A nanobody against 5-dehydro-2-deoxygluconokinase

How does a binder hold on to a helix that is partly greasy and partly charged? At this site on 5-dehydro-2-deoxygluconokinase from Enterobacterales, valine, isoleucine and leucines surround a glycine, with arginines and a lysine nearby. A nanobody has to cover the nonpolar surface while accommodating those long, basic side chains.

Target sequence: MMSTQNSLDVVTLGEAMAMFVAAQTGDLAEVESFTKRIAGAELNVAIGLARLGLNVGWVSRIGNDSFGRFTLQQLAKEGVNAQRVTVDGRYPTGFQLKSKNTDGTDPSVEYFRKGSAASHLSTADFDRDYFAGARTCT

Starting nanobody: EVQLVESGGGLVQPGGSLRLSCTASGMISSLNFMGWYRQAPGNQRELAATILSSGSTYYADSVKGRFTISRDKNTVYLQMNSLKPEDTAVYYCHLLQMSEDGSSPLYWGQGTQVTVSS

Here is the predicted structure of the unmutated complex.
């Protein structure tokens, strides 16, 4: 039985990161330009399901910073419910660098998320009413 | 160019089973969803089941426990058990590609009739 607060089909929980995709091939130390994208496995699931027409919520912690604002802007653009995203001013939003393939190998990824806001997600971030209103949690 | 080839469907009695399949061909992103929408006469099209390229699944409440979605690379299967008259619909295979440029093209199959009637 869905609650009146949450007409959500799915709720997901995970980390969002700003992802900087190299615009040039080669060693990341030498790359001078990047395209900024949103990243996060569970966030991508939420976005995909929202695009498939489901009412989707996403639970996370983000920093009080430009990457956190970027995350919120992407959620709003995609219609993903962000009511349980906590802005945690003590810790930053994580980010990553992703290299550009030259030879068919997988790109390398460097993560900058140690101590990030989302690294402090815990069972306390599970709001019973929010999750109980959803038809499926991932 | 992406193409979806569907098979399965047909007429069964209540309580029966059917298996649908759908194969995607062409350039397919590593992060994608495949599955089925269904549309009964006079109703809006609804998502029945979908499966992520990593294996995660979603089911509508109306089919949960009776339908099972599975995939082998770019072929997905919908096993439909304990069928009810309410499951009568055209079932449309879908592919949602999650491309890195932020676009998410959505592709549809031609539809497969499933009829559950005594």
């Amino acid at each position: 039985m869905m609650s009146t607060q949450n007409s959500l089909d799915v709720v997901t929980l995970g980390e969002a990161m700003a992802m900087f995709v190299a615009a040039q091939t080669g060693d990341l130390a030498e790359v001078e330009s990047f395209t900024k994208r949103i990243a996060g496995a569970e966030l991508n699931v939420a976005i995909g399901l929202a695009r498939l027409g489901l009412n989707v919520g996403w639970v996370s912690r983000i920093g009080n910073d430009s990457f956190g604002r970027f995350t919120l802007q992407q959620l709003a653009k995609e219609g993903v419910n962000a009511q349980r995203v906590t802005v945690d001013g003590r810790y930053p939003t994580g980010f990553q660098l992703k290299s550009k393939n030259t030879d068919g190998t997988d790109p390398s990824v460097e993560y900058f998320r140690k101590g990030s806001a989302a690294s402090h997600l815990s069972t306390a971030d599970f709001d019973r009413d929010y999750f109980a209103g959803a038809r499926t949690c991932t | 160019e992406v193409q979806l080839v569907e098979s399965g469907g047909g007429l069964v009695q209540p309580g029966g089973s059917l298996r649908l399949s759908c194969t995607a061909s062409g350039m397919i992103s590593s992060l994608n969803f495949m599955g089925w929408y269904r549309q009964a006469p006079g109703n809006q099209r609804e998502l029945a089941a979908t499966i992520l390229s990593s294996g995660s699944t979603y089911y509508a409440d109306s089919v949960k426990g009776r339908f099972t979605i599975s995939r082998d690379k770019n072929t997905v299967y919908l096993q439909m058990n304990s069928l009810k008259p309410e499951d009568t619909a055209v079932y449309y295979c879908h592919l949602l590609q999650m491309s890195e440029d932020g676009s998410s093209p959505l592709y549809w199959g031609q539809g497969t009739q499933v009829t559950v009637s005594s």

All structures and outcomes here come from model predictions, and none from experiment. Residues are numbered sequentially along each chain, without an antibody numbering scheme. Each variant carries one mutation in the nanobody and is compared with the template, the best design so far.

1. D101N removes a charge from CDR3, where the aspartate only grazes target R37. Predicted binding is unchanged. The asparagine grazes R37 too, and binder L31 loses contact with target N44. So marginal a charge seems to contribute little, and the template stays.

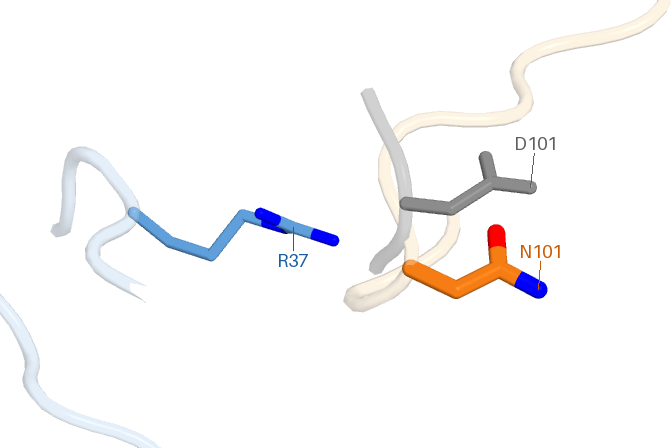
D101N beside target R37, with the old side chain in gray, the new one in orange and target residues in blue. Throughout, dashed lines are the polar contacts of just the one model drawn; the text counts only contacts that most of the models share.

2. F33T replaces a CDR1 phenylalanine that lies against target V45, G48, L49 and L52. The mutation is predicted to weaken binding greatly, and no reliable pose emerges. A short, polar threonine probably cannot cover the nonpolar patch that the ring spans.

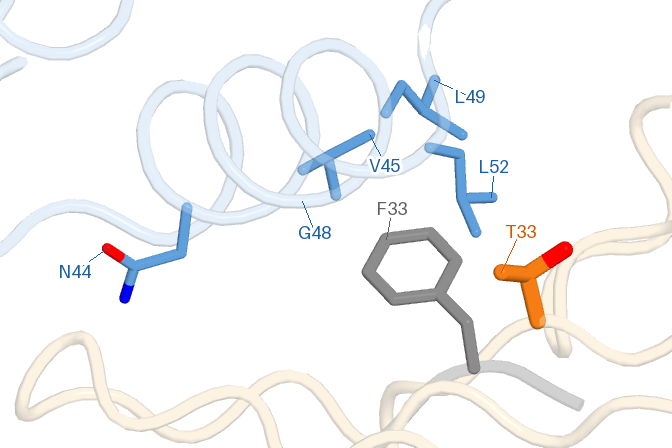
F33T with target N44, V45, G48, L49 and L52.

3. F33L offers the same patch, target V45, G48, L49 and L52, a leucine in place of the ring. Predicted binding is sharply reduced, again without a trustworthy pose. Hydrophobicity alone appears insufficient, which suggests that the ring's size and flat shape matter.

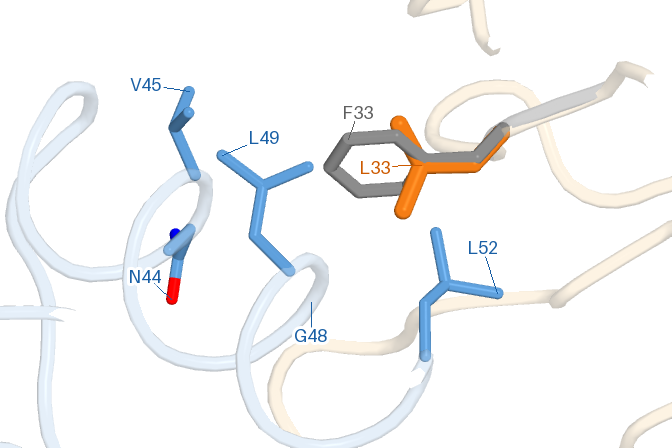
F33L, laid onto the earlier design's pose, with target N44, V45, G48, L49 and L52.

4. L96F enlarges a CDR3 leucine that rests on target G48 and L52. Predicted binding drops steeply, and the nanobody cannot be placed with confidence. Glycine lets a partner come very close to the helix, and a rigid ring may not fit the space that leucine fills.

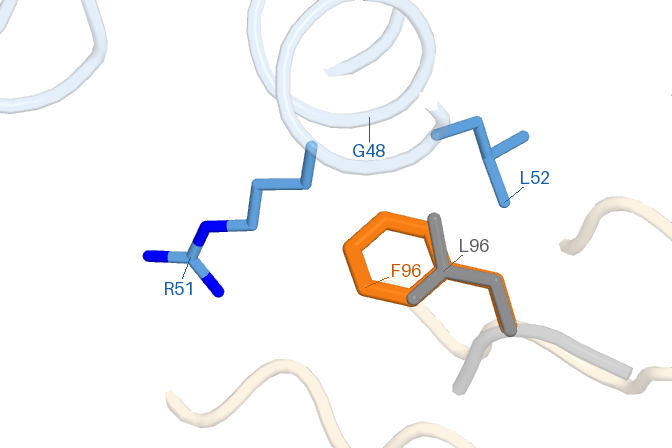
L96F with target G48, R51 and L52.

5. L96T puts a smaller, hydroxyl-bearing side chain where leucine meets target G48 and L52. This is predicted to weaken binding severely, leaving no dependable pose. Threonine likely falls short of the helix and brings a polar group to a nonpolar contact.

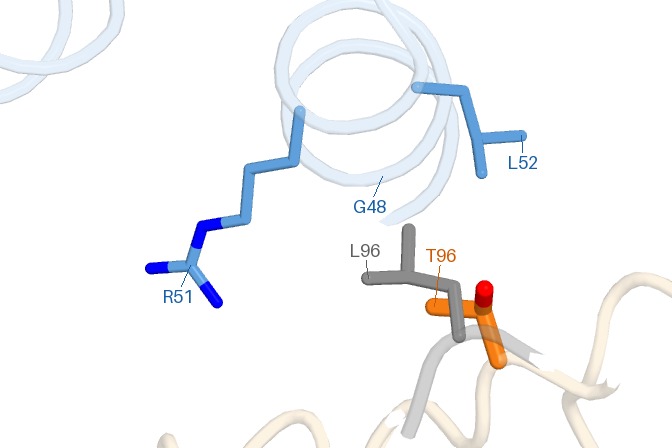
L96T with target G48, R51 and L52.

6. L96G removes the side chain that covers target G48 and L52. Predicted binding is greatly reduced and the pose is uncertain. With larger and smaller replacements both faring badly, the position seems to need a close fit to leucine's shape.

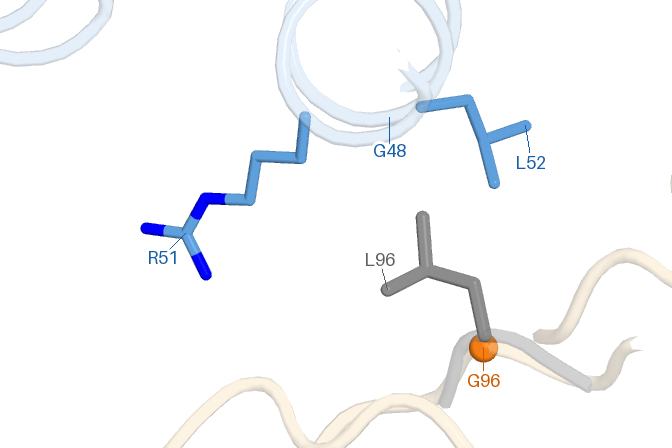
L96G, laid onto the earlier design's pose, with target G48, R51 and L52.

7. S104G removes a CDR3 serine side chain from a position that hydrogen-bonds to target R51 and rests against it. Predicted binding is improved, and this variant becomes the template. The glycine hardly meets R51, but contacts appear elsewhere: binder L52 reaches target V45, binder Y58 reaches target L49, and the binder's E100 backbone hydrogen-bonds to target N44. Binder L31 leaves N44. Glycine's small size and flexibility may let the nanobody settle better, outweighing the lost hydrogen bond.

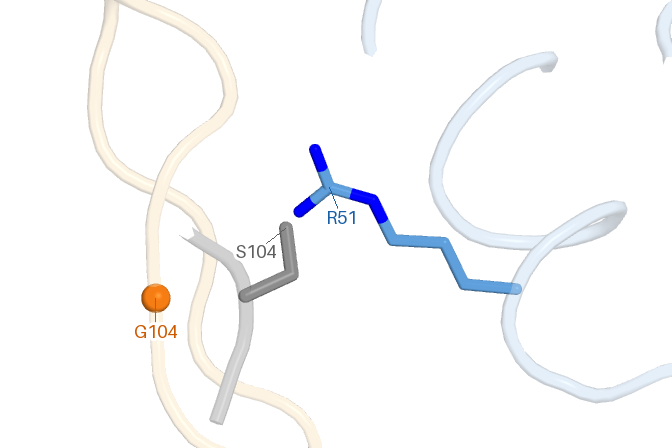
S104G beside target R51.

8. S103E adds a negative charge at a CDR3 position that just brushes target R51. Predicted binding stays level, and the mutation is not kept. The glutamate forms no salt bridge with R51. Binder D101 trades its salt bridge and packing with target R37 for a backbone hydrogen bond, and binder E100 loses its bond to target N44. An acid near an arginine does not necessarily pair with it.

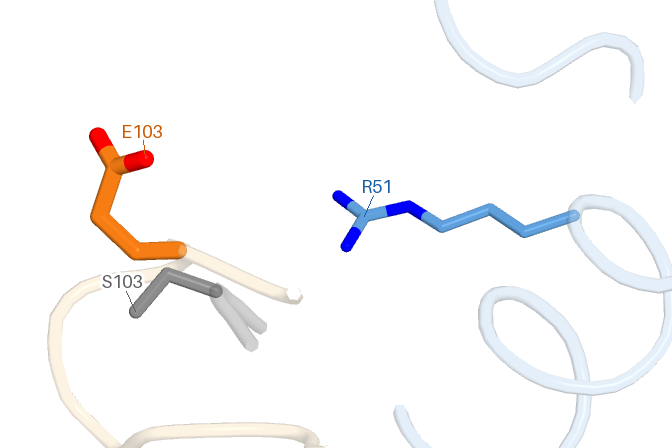
S103E beside target R51.

9. G104L puts a leucine where glycine scarcely contacts target R51. The mutation is predicted to weaken binding. Leucine lies against target I47 and R51, and its backbone hydrogen-bonds to R51, but binder M98 loses target I47 and G48. The added bulk seems to displace a more useful neighbor, so the template keeps its glycine.

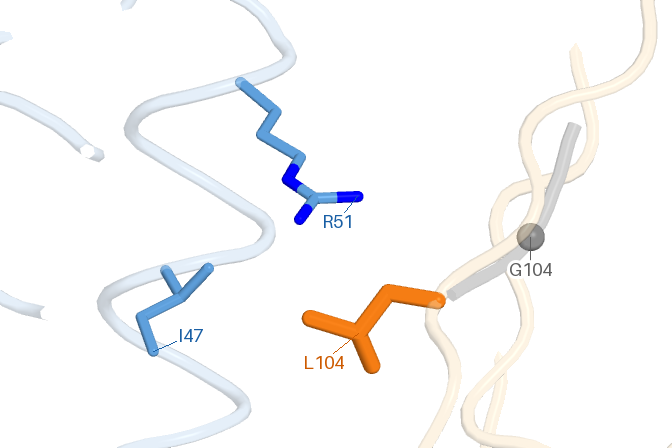
G104L with target I47 and R51.

10. L106Q makes a CDR3 residue polar where the leucine only skims target L52. It is predicted to strengthen binding and joins S104G in the template. The glutamine merely brushes target R51. Binder M98 now packs against R51 and binder L31 regains target N44, while several contacts lapse, including the packing of binder Y37 on target L52. Glutamine may suit a partly exposed position better, but the contacts do not clearly explain the gain.

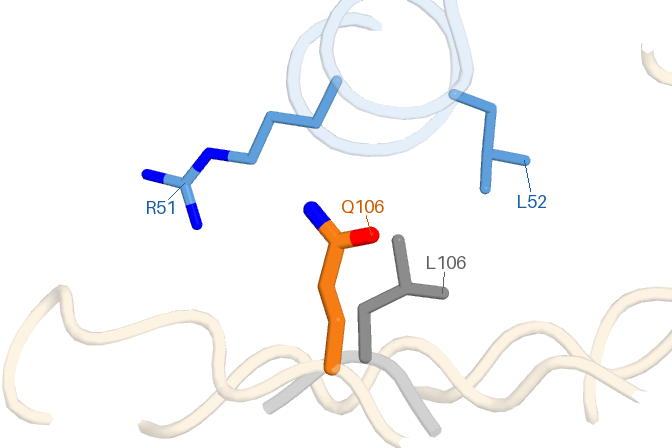
L106Q with target R51 and L52.

11. F33M exchanges the ring over target V45, G48, L49 and L52 for a flexible, nonpolar chain. Predicted binding is much reduced. Methionine retains only G48 and L49. Binder Y37 also loses its hydrogen bond to the target L52 backbone, binder T50 leaves that leucine, and binder L47 leaves target L54. The ring may therefore help to seat the neighboring framework as well as cover its own patch.

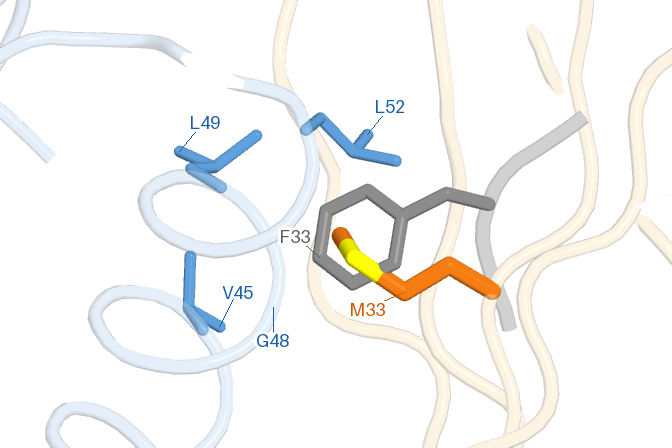
F33M with target V45, G48, L49 and L52.

12. E100W substitutes tryptophan for a CDR3 glutamate that forms a salt bridge with target K98. Predicted binding is essentially unchanged, so the template stands. The tryptophan rests on target V21 instead. Either the new contact offsets the lost ion pair, or neither contributes much.

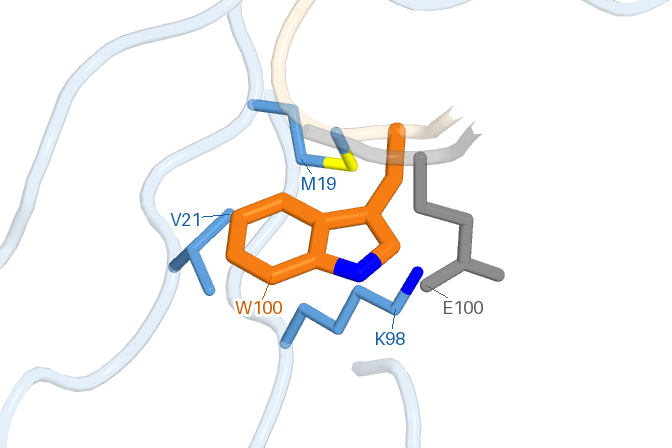
E100W with target M19, V21 and K98.

13. G104I places a beta-branched side chain where glycine lightly touches target R51. A large reduction in predicted binding follows. Isoleucine packs against R51, but binder L96 loses target G48, and binder M98 loses both I47 and G48. Contacts gained elsewhere do not compensate. As with leucine, bulk here appears to pry CDR3 off the helix, and branching near the backbone may make that worse.

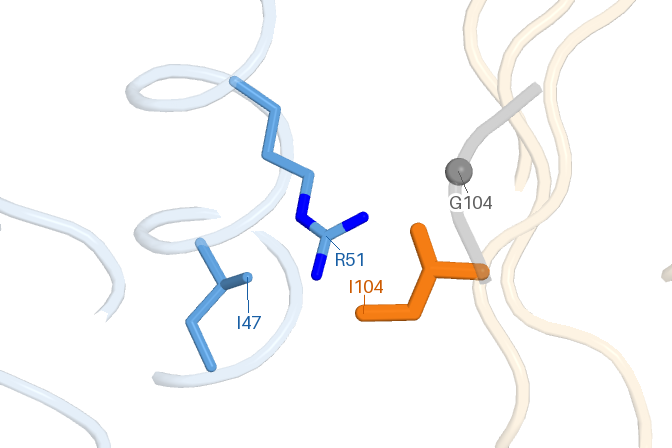
G104I with target I47 and R51.

14. H94W enlarges a histidine at the base of CDR3 that, in this template, only grazes target L52. The change is predicted to weaken binding drastically, and no credible pose is found. Tryptophan may crowd the interface or disturb the loop's base, though there are no contacts from which to judge.

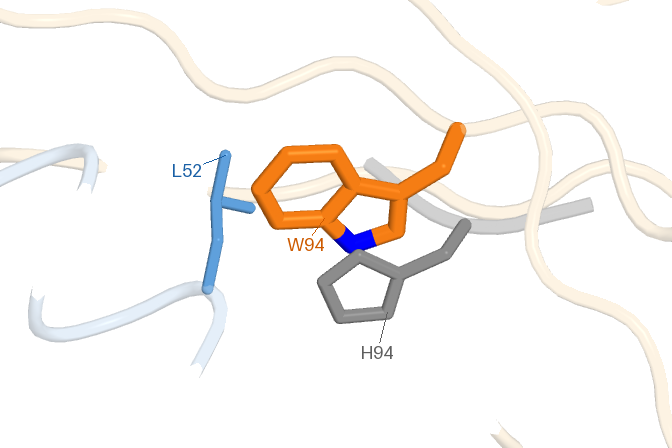
H94W beside target L52.

15. F33A cuts the ring on target V45, G48, L49 and L52 back to a methyl group. Predicted binding falls a long way, with no reliable pose. Alanine presumably leaves the patch uncovered, consistent with the need for a broad side chain suggested by threonine, leucine and methionine.

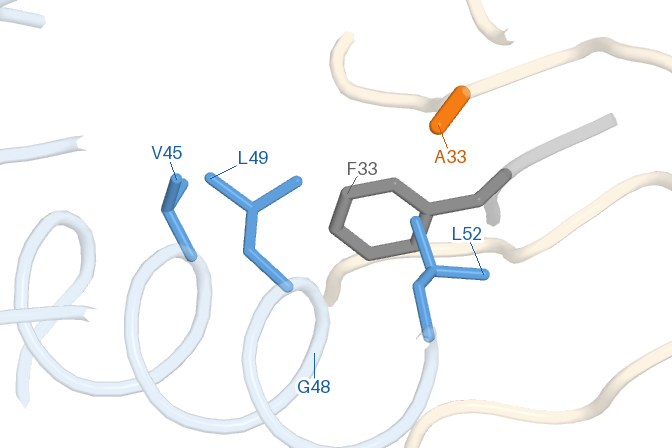
F33A with target V45, G48, L49 and L52.

16. E100G removes the glutamate that pairs with target K98. Predicted binding is about the same, and the template is retained. The glycine makes only glancing contact with target M19, R37 and K98. Since both glycine and tryptophan are tolerated, this salt bridge probably adds little, as is common for ion pairs exposed to water.

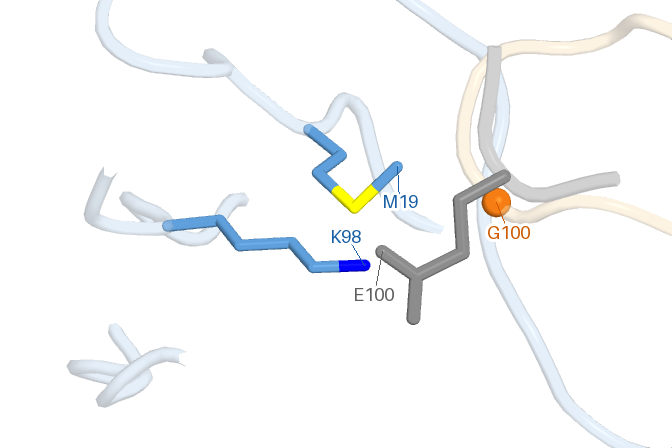
E100G with target M19 and K98.

The best design overall carries S104G and L106Q. Its predicted binding is greatly improved over the start, although the modelled interface is only moderately confident.

Final nanobody: EVQLVESGGGLVQPGGSLRLSCTASGMISSLNFMGWYRQAPGNQRELAATILSSGSTYYADSVKGRFTISRDKNTVYLQMNSLKPEDTAVYYCHLLQMSEDGSGPQYWGQGTQVTVSS

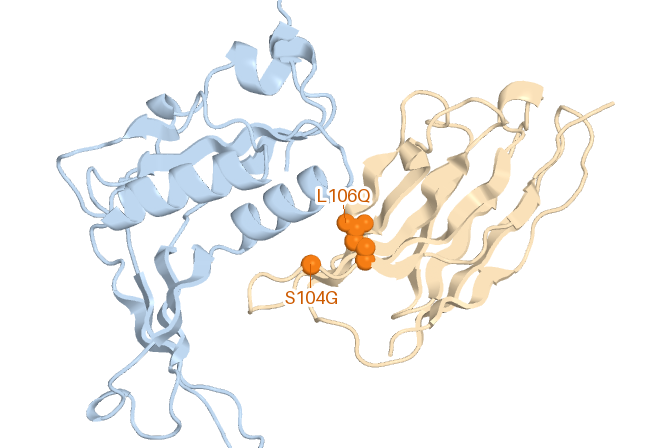
The final complex, with the target in pale blue, the binder in pale orange and the side chains that differ from the start as orange spheres.

For this target, the predictions favor close nonpolar packing around the helix residues G48 and L52. The binder's F33 and L96 appear to carry the interface: a broad aromatic ring at 33 and a leucine-sized chain at 96, with every replacement tried greatly weakening predicted binding. Binder M98 extends the cover to target I47 and R51. Binder Y37, L47, T50 and Y58 meet the target around L52 and L54, and binder D61 pairs with target R135, though none of these binder residues is tested by mutation.

Beside target R51, the predictions favor glycine at binder position 104 and glutamine over leucine at 106. They are largely indifferent to the charge changes tried at binder positions 100, 101 and 103. They argue against shrinking binder F33, reshaping L96, putting tryptophan at 94, or adding bulk at 104, where new contacts come at the expense of packing on the helix.